The target was the anti-anti-sigma regulatory factor (antagonist of anti-sigma factor) from Burkholderiaceae.

Target sequence: MTTAITVPIDIPMTIYHAAELKDVLLASIEEATHVRFDLSAVSEIDCAGAQLLFAARRSADERRHACEFVAASEGLRATLTLLGLGGMLAGGDSSAAVVPELERATS

Starting minibinder sequence: MSVKELFEKAEEKAEGMPMKDFAEAMAEISDELLEKAEEKGDEEQIKRLEEEMRKTAEILLGFIEKENNN

Predicted complex (target, then binder):
């Protein structure tokens, strides 16, 4: 049984809204087997927001559901990249999160 | 107090509360994200992530303490 939905996120993805964001993310992932979170209206993200997006993807994986984050602004993408988490954005090629050989040099 | 200790403290303080699952998830996520950052070996990235995670954990603890007092 396959259900696909698109869920607009219209709250800041910060620690101050984290409980509300968590509820939206988890409820959506439970409701549908494929969830596309539309981030076009999101202007702010901090580390808590990034952690929740990661948790949502992990939660979807546990349920064998699919979870994408689309339409993130350049500002949101830059912030996530700065935190090392840019690879979880579906709008960007998530294969870009694979550690480049240049960065994998460990000595 | 380390980022790990802060998130673990939040998880402990949330025991028996509706926020317990949220605090537990935040603790697990912080460990995993720091682990991934360490695998990349980017010391500046690790430091930045820890700074932001510490701020997040302290605010989370405040939410839990406020809910406990109410």
């Amino acid at each position: 049984m396959t259900t696909a939905i698109t869920v607009p996120i219209d709250i800041p993805m910060t620690i101050y809204h984290a409980a509300e964001l968590k509820d939206v993310l988890l409820a959506s992932i439970e409701e549908a087997t494929h969830v596309r979170f539309d981030l076009s209206a999101v202007s702010e993200i901090d580390c808590a927001g990034a952690q929740l997006l990661f948790a949502a993807r992990r939660s979807a994986d546990e349920r064998r559901h699919a979870c994408e984050f689309v339409a993130a602004s350049e500002g949101l993408r830059a912030t996530l990249t700065l935190l090392g988490l840019g690879g979880m954005l579906a709008g960007g090629d998530s294969s870009a999160a694979v550690v480049p050989e240049l960065e994998r040099a460990t000595s | 107090m380390s980022v790990k200790e802060l998130f673990e403290k939040a998880e402990e303080k949330a025991e028996g509360m509706p926020m317990k699952d949220f605090a537990e998830a935040m603790a697990e996520i912080s460990d995993e994200l720091l682990e991934k950052a360490e695998e990349k070996g980017d010391e500046e990235q690790i430091k930045r992530l820890e700074e932001e995670m510490r701020k997040t954990a302290e605010i989370l603890l405040g939410f839990i303490e406020k809910e406990n007092n109410n």

All structures, and the effect of every mutation, were inferred from computational predictions rather than measured.

A25L+F63M, made on the starting design, was predicted to improve binding greatly. Binder Ala25 had made no consistent contact, whereas leucine reached the target's Lys22 and Ala55, plausibly filling a gap. Binder Met63 kept the phenylalanine's contact with target Tyr16 but not with Ile15, which binder Leu60 now touched. Credit could not be divided between the mutations, and both were carried forward in the template, the best design so far.

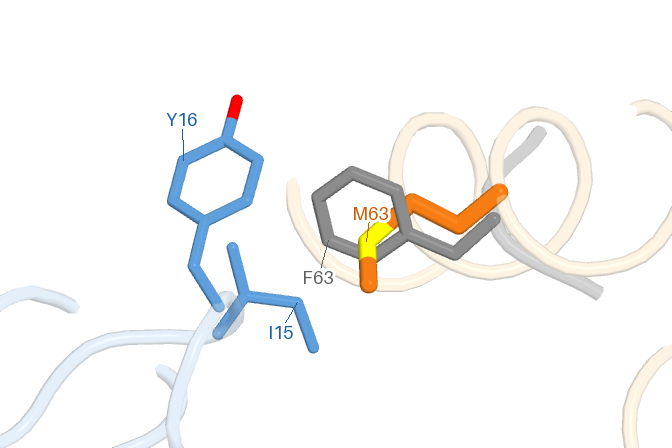
F63M beside target Ile15 and Tyr16, with the earlier binder overlaid on the new pose, the old side chain gray, the new one orange and target residues blue. In every panel, a dashed line is a polar contact in that particular model; only those that persist from model to model count as bonds in the text.

L25V+M63F was predicted to impair binding severely relative to that template. The shorter valine lost target Lys22 and only grazed Ala55, while the restored phenylalanine met target Tyr16 just as methionine had. Lost reach at binder position 25 seemed the likelier cause, and the template was kept.

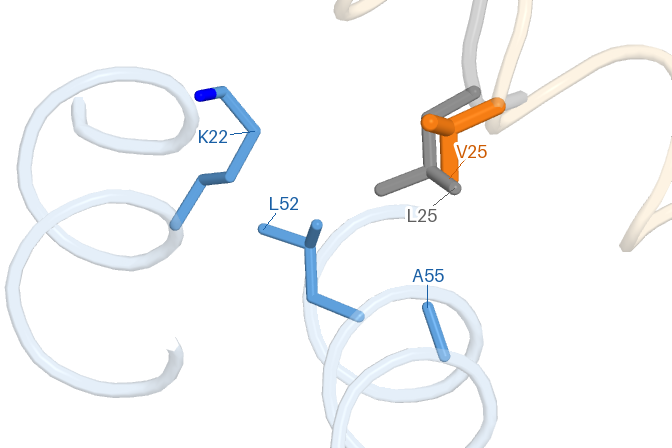
L25V with target Lys22, Leu52 and Ala55.

With I29L+K36E, predicted binding was again much impaired. Binder Ile29 had spanned the target's Gln51, Phe54, Ala55 and Arg58, but leucine held only the first two. Binder Lys36 had lain against target Phe54, whereas glutamate merely brushed Gly84 and Leu85, and the binder shifted position. Either the altered branching or the charge reversal could have loosened the fit.

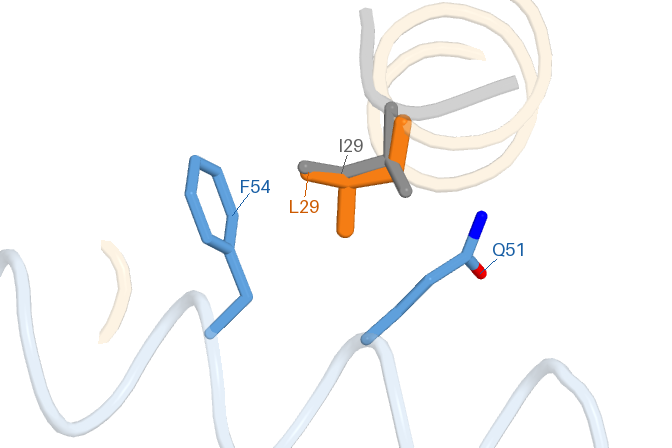
I29L near target Gln51 and Phe54, with the earlier binder overlaid on the new pose.

L25M+L33H was predicted to impair binding sharply. Methionine kept the target's Lys22 and Ala55 and added Leu26. Histidine retained leucine's packing against target Gln51, Phe54 and Leu85 and added a hydrogen bond to Gln51. The contacts did not explain the loss, although partly burying a polar ring can cost more than one hydrogen bond repays.

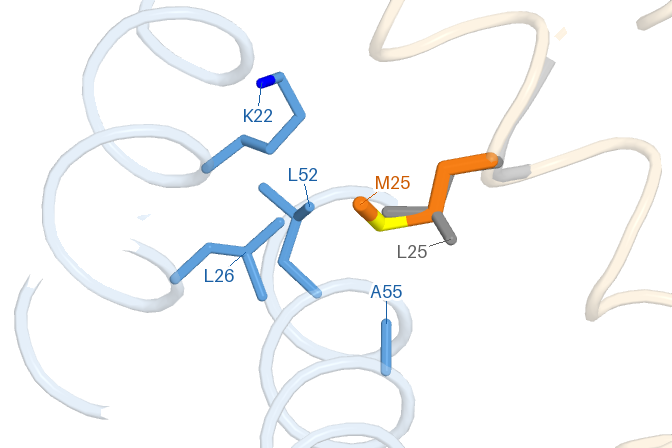
L25M among target Lys22, Leu26, Leu52 and Ala55.

A large impairment of binding was predicted for L25A+R48K. Alanine gave up target Lys22 and scarcely reached Ala55, and lysine did not maintain the arginine's packing against target Leu82. Binder Met63 was still present, so the result fitted a role for its Leu25, though R48K may have shared the blame.

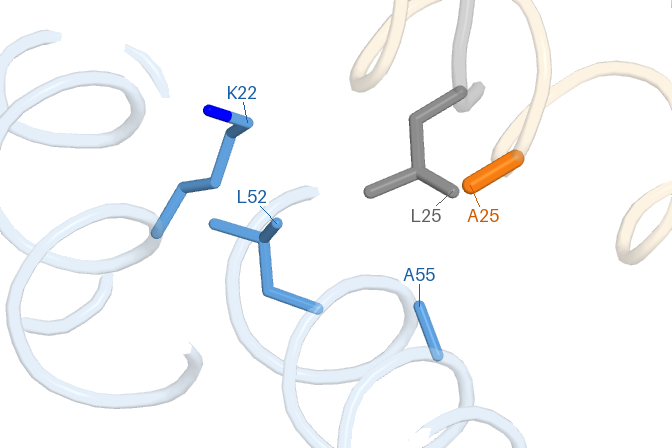
L25A facing target Lys22, Leu52 and Ala55.

The variant F22W+I59Y was predicted to impair binding heavily. Tryptophan kept the target's Ala18 and Leu52 and exchanged Ile15 for Lys22. Tyrosine lay against target Ile15 and Tyr16 as isoleucine had, but binder Met63, one helical turn away, lost its hold on target Tyr16. The larger rings may have crowded this end of the interface.

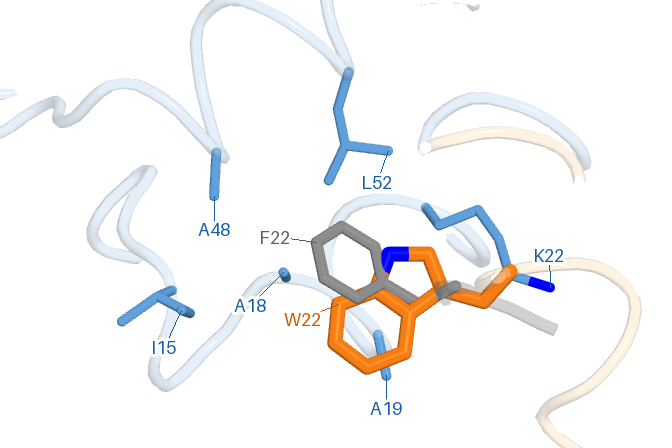
F22W surrounded by target Ile15, Ala18, Lys22 and Leu52.

E32D+L33P also greatly impaired predicted binding. Aspartate preserved the glutamate's salt bridge to target Arg58 and its packing against Phe54. Proline kept only target Phe54 of leucine's partners, and binder Ile29 came away from target Gln51 and Phe54. Proline cannot donate a backbone hydrogen bond, so it probably distorted the binder's second helix.

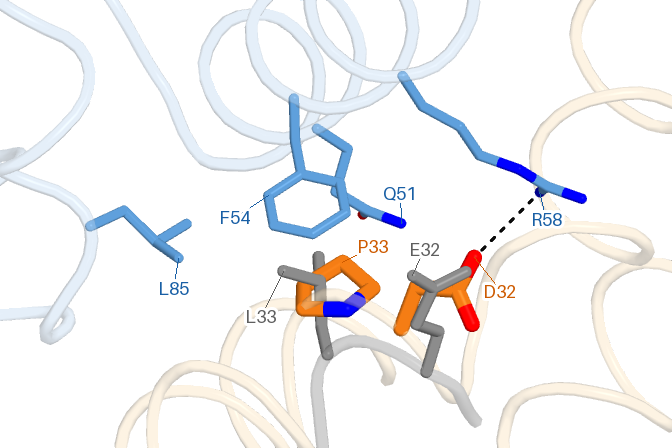
E32D+L33P opposite target Gln51, Phe54, Arg58 and Leu85.

Binding was predicted to be strongly impaired by L34V+Q45F. Binder Gln45 had hydrogen-bonded to the backbone of target Thr81, which phenylalanine could not do, although it still rested on Leu83 and Gly84. Neither residue at binder position 34 made lasting target contact, so any cost there was presumably internal, perhaps from valine's lower preference for helices.

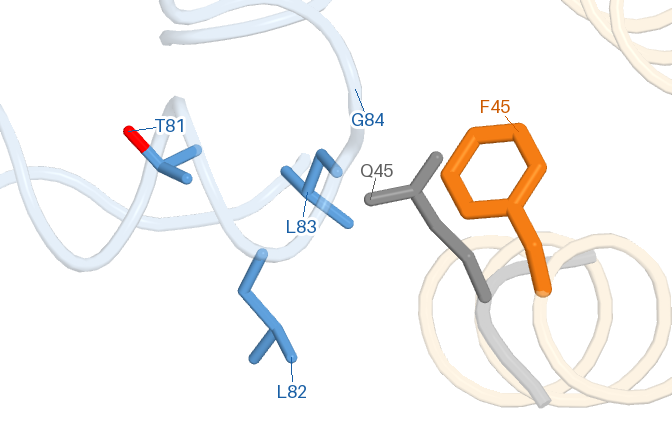
Q45F beside target Thr81, Leu82, Leu83 and Gly84.

L25F+M26T was predicted to impair binding substantially. Phenylalanine stayed on the target's Ala55 but traded Lys22 for Leu52. Binder Met26 had covered target Gln51 and Leu52, whereas the short, polar threonine reached only Gln51. A bigger neighbour apparently could not replace the fit of the leucine and methionine pair.

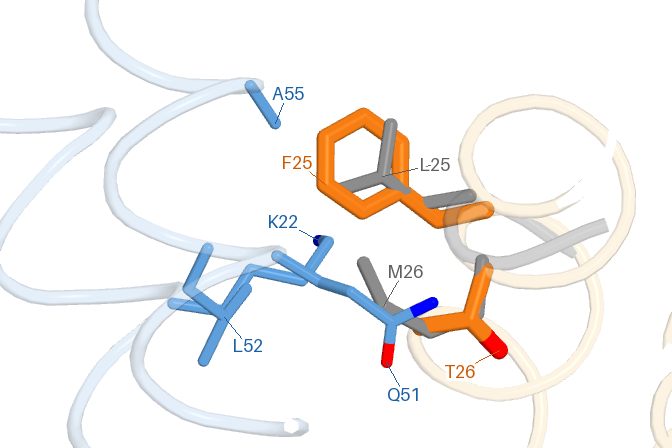
L25F+M26T with target Lys22, Gln51, Leu52 and Ala55.

For L33Y+L49F, the prediction was severely impaired binding. In the template, binder Leu33 sat against target Gln51, Phe54 and Leu85, and binder Leu49 against target Leu83. The variant could not be placed reliably, leaving its contacts unknown. The rings may have been too bulky for spaces that suited leucine.

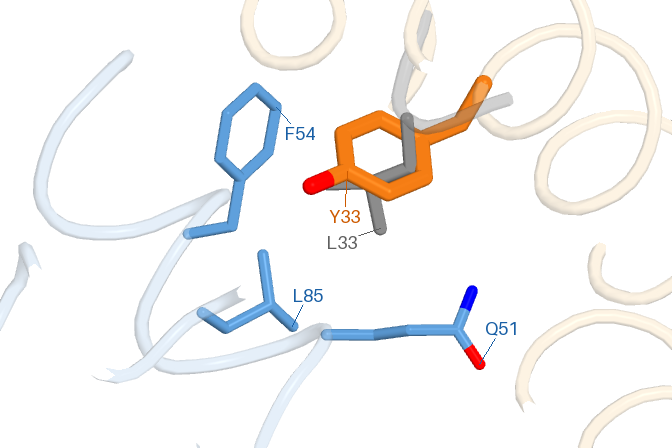
L33Y near target Gln51, Phe54 and Leu85, with the variant overlaid on the template's pose.

M26V+L49Y was predicted to impair binding by a wide margin. Valine lost target Leu52 and hardly met Gln51, while tyrosine only skimmed target Leu83. Binder Ser30 gained a hydrogen bond to target Gln51, but the binder's Ile29, Leu33 and Lys36 each lost a contact, suggesting looser packing along the second helix.

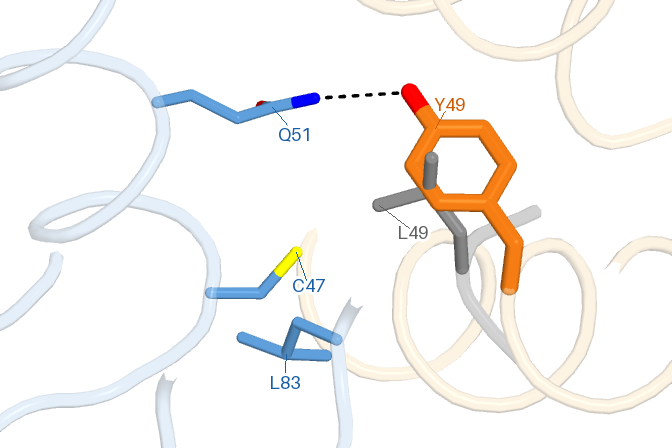
L49Y beside target Cys47, Gln51 and Leu83.

L49V+I59M left predicted binding greatly impaired. Binder Leu49 had covered target Leu83, and binder Ile59 the target's loop residues Ile15 and Tyr16. No dependable arrangement emerged to show what replaced those contacts. Both new residues were hydrophobic, so length and shape probably mattered at one or both sites.

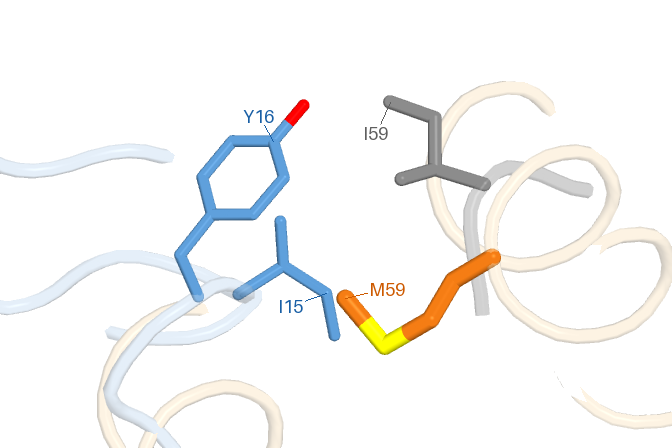
I59M near target Ile15 and Tyr16, with the variant overlaid on the template's pose.

A steep impairment of binding was likewise predicted for M26L+L49D. The variant's placement was too uncertain to tell whether leucine could take over methionine's contacts with target Gln51 and Leu52. Aspartate put a charge where binder Leu49 had met the target's nonpolar Leu83, a plausible but unisolated cause.

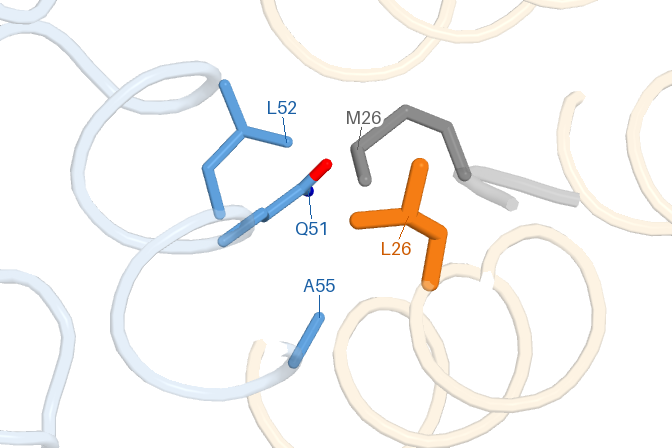
M26L with target Gln51, Leu52 and Ala55.

F7Y+F22L was predicted to improve binding. Phe7, in the binder's first helix, had only brushed target Gln51, and tyrosine, with its added hydroxyl, formed a hydrogen bond to it. Binder Leu22 kept the target's Ala18 and Leu52, gave up Ile15 and gained Ala19 and Lys22, while binder Met26 regained target Ala48. The new bond, a closer fit of the smaller leucine against the target helix, or both may have helped. This variant became the template.

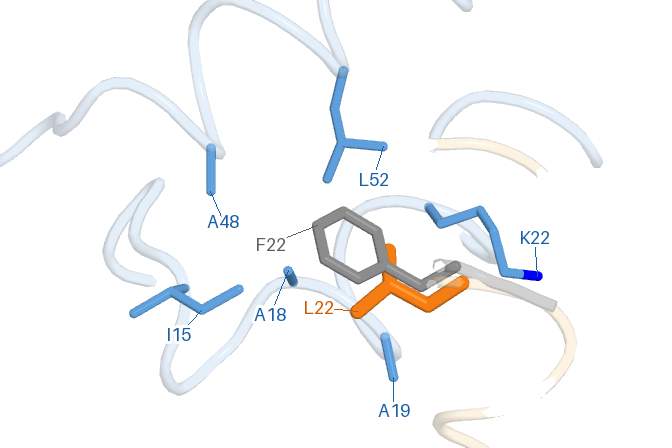
F22L among target Ile15, Ala18, Ala19, Lys22, Ala48 and Leu52.

Against the new template, L22F+I29E was predicted to impair binding drastically. It restored the ring at binder position 22 and put a charge where isoleucine had covered target Gln51, Phe54, Ala55 and Arg58. The modelled complex was too uncertain to read, but losing that central hydrophobic side chain was a likely contributor.

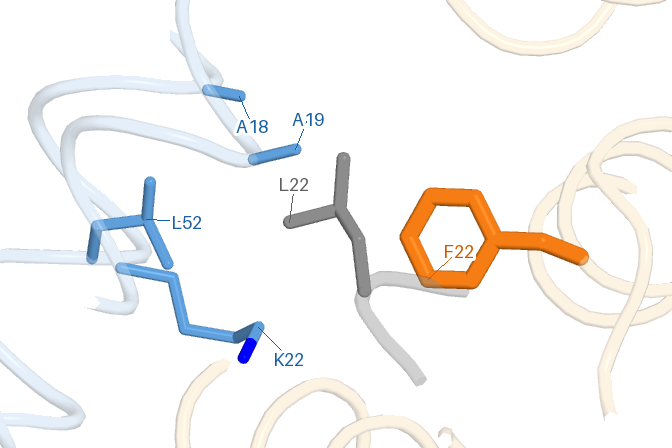
L22F near target Ala18, Ala19, Lys22 and Leu52, with the variant overlaid on the template's pose.

L25M+I29E, too, was predicted to impair binding greatly. Methionine kept leucine's contacts with target Lys22 and Ala55. Glutamate retained target Ala55 and formed a salt bridge with Arg58, but left Gln51 and Phe54, and binder Glu28 lost its own bridge to that arginine. The variant seemed to sacrifice packing merely to swap one salt bridge for another.

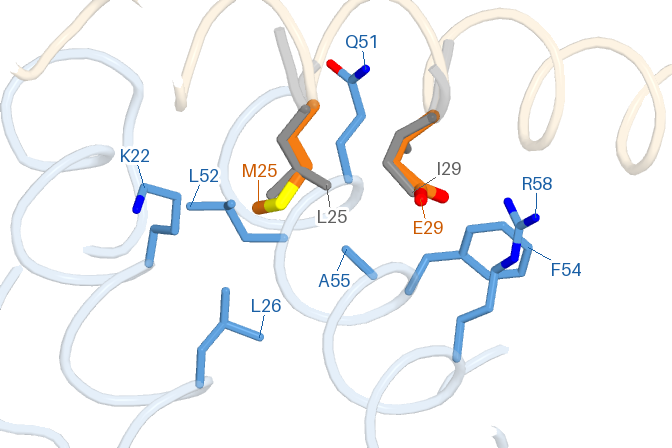
L25M+I29E opposite target Lys22, Gln51, Phe54, Ala55 and Arg58.

Predicted binding was heavily impaired by E52Y+L60F. Binder Glu52 had rested against target Cys47 and Leu83, and binder Leu60 against target Ile15. Two added rings may have overfilled the contact face of the binder's third helix, though no trustworthy placement was available to confirm it.

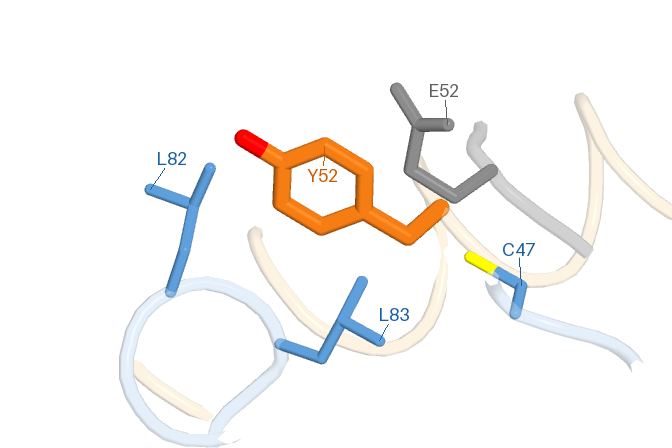
E52Y beside target Cys47, Leu82 and Leu83.

E32R+M53Q was predicted to impair binding severely. Arginine lost the glutamate's packing against target Phe54 and its salt bridge to Arg58, which probably repelled the new positive charge. Binder Met53 had touched target Cys47 and Gln51, whereas the more polar glutamine only grazed Gln51. The binder shifted, and the template was retained.

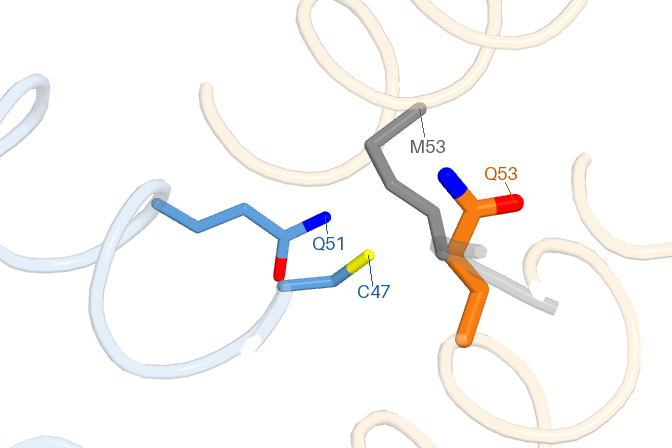
M53Q with target Cys47 and Gln51.

The best design overall carried F7Y+F22L+A25L+F63M, which together were predicted to improve binding greatly over the start.

Final sequence: MSVKELYEKAEEKAEGMPMKDLAELMAEISDELLEKAEEKGDEEQIKRLEEEMRKTAEILLGMIEKENNN

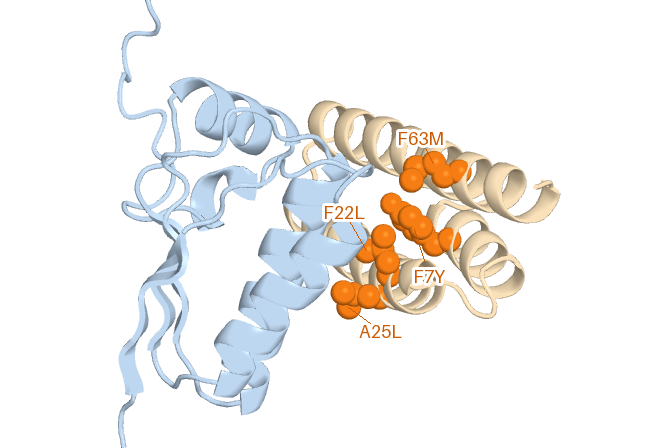
The final complex, with the target pale blue, the binder pale orange and the side chains of F7Y+F22L+A25L+F63M as orange spheres.

The predictions favored a binder whose second helix laid a closely fitted, nonaromatic hydrophobic ridge against the target's helices. That meant binder Leu22 against target Ala18, Ala19 and Leu52, binder Leu25 reaching target Lys22 and Ala55, binder Met26 over target Ala48, Gln51 and Leu52, and binder Ile29 and Leu33 around target Gln51 and Phe54. On the third helix, they favored binder Leu49 on target Leu83, binder Met53 on target Cys47, and the binder's Ile59, Leu60 and Met63 over the target's Ile15 and Tyr16 loop. The preferred polar partners were binder Tyr7 for target Gln51 and the binder's acidic Glu28 and Glu32 for target Arg58.

The predictions disfavored variants that shortened binder positions 25, 26 or 49, put acids at 29 or 49, reversed the charge at 32 or 36, or placed proline at 33. Variants that added aromatic bulk along the two contact helices also fared poorly, and new polar bonds did not rescue those that lost packing. Because every variant carried two mutations, these preferences were better supported as an overall pattern than as rules for single residues.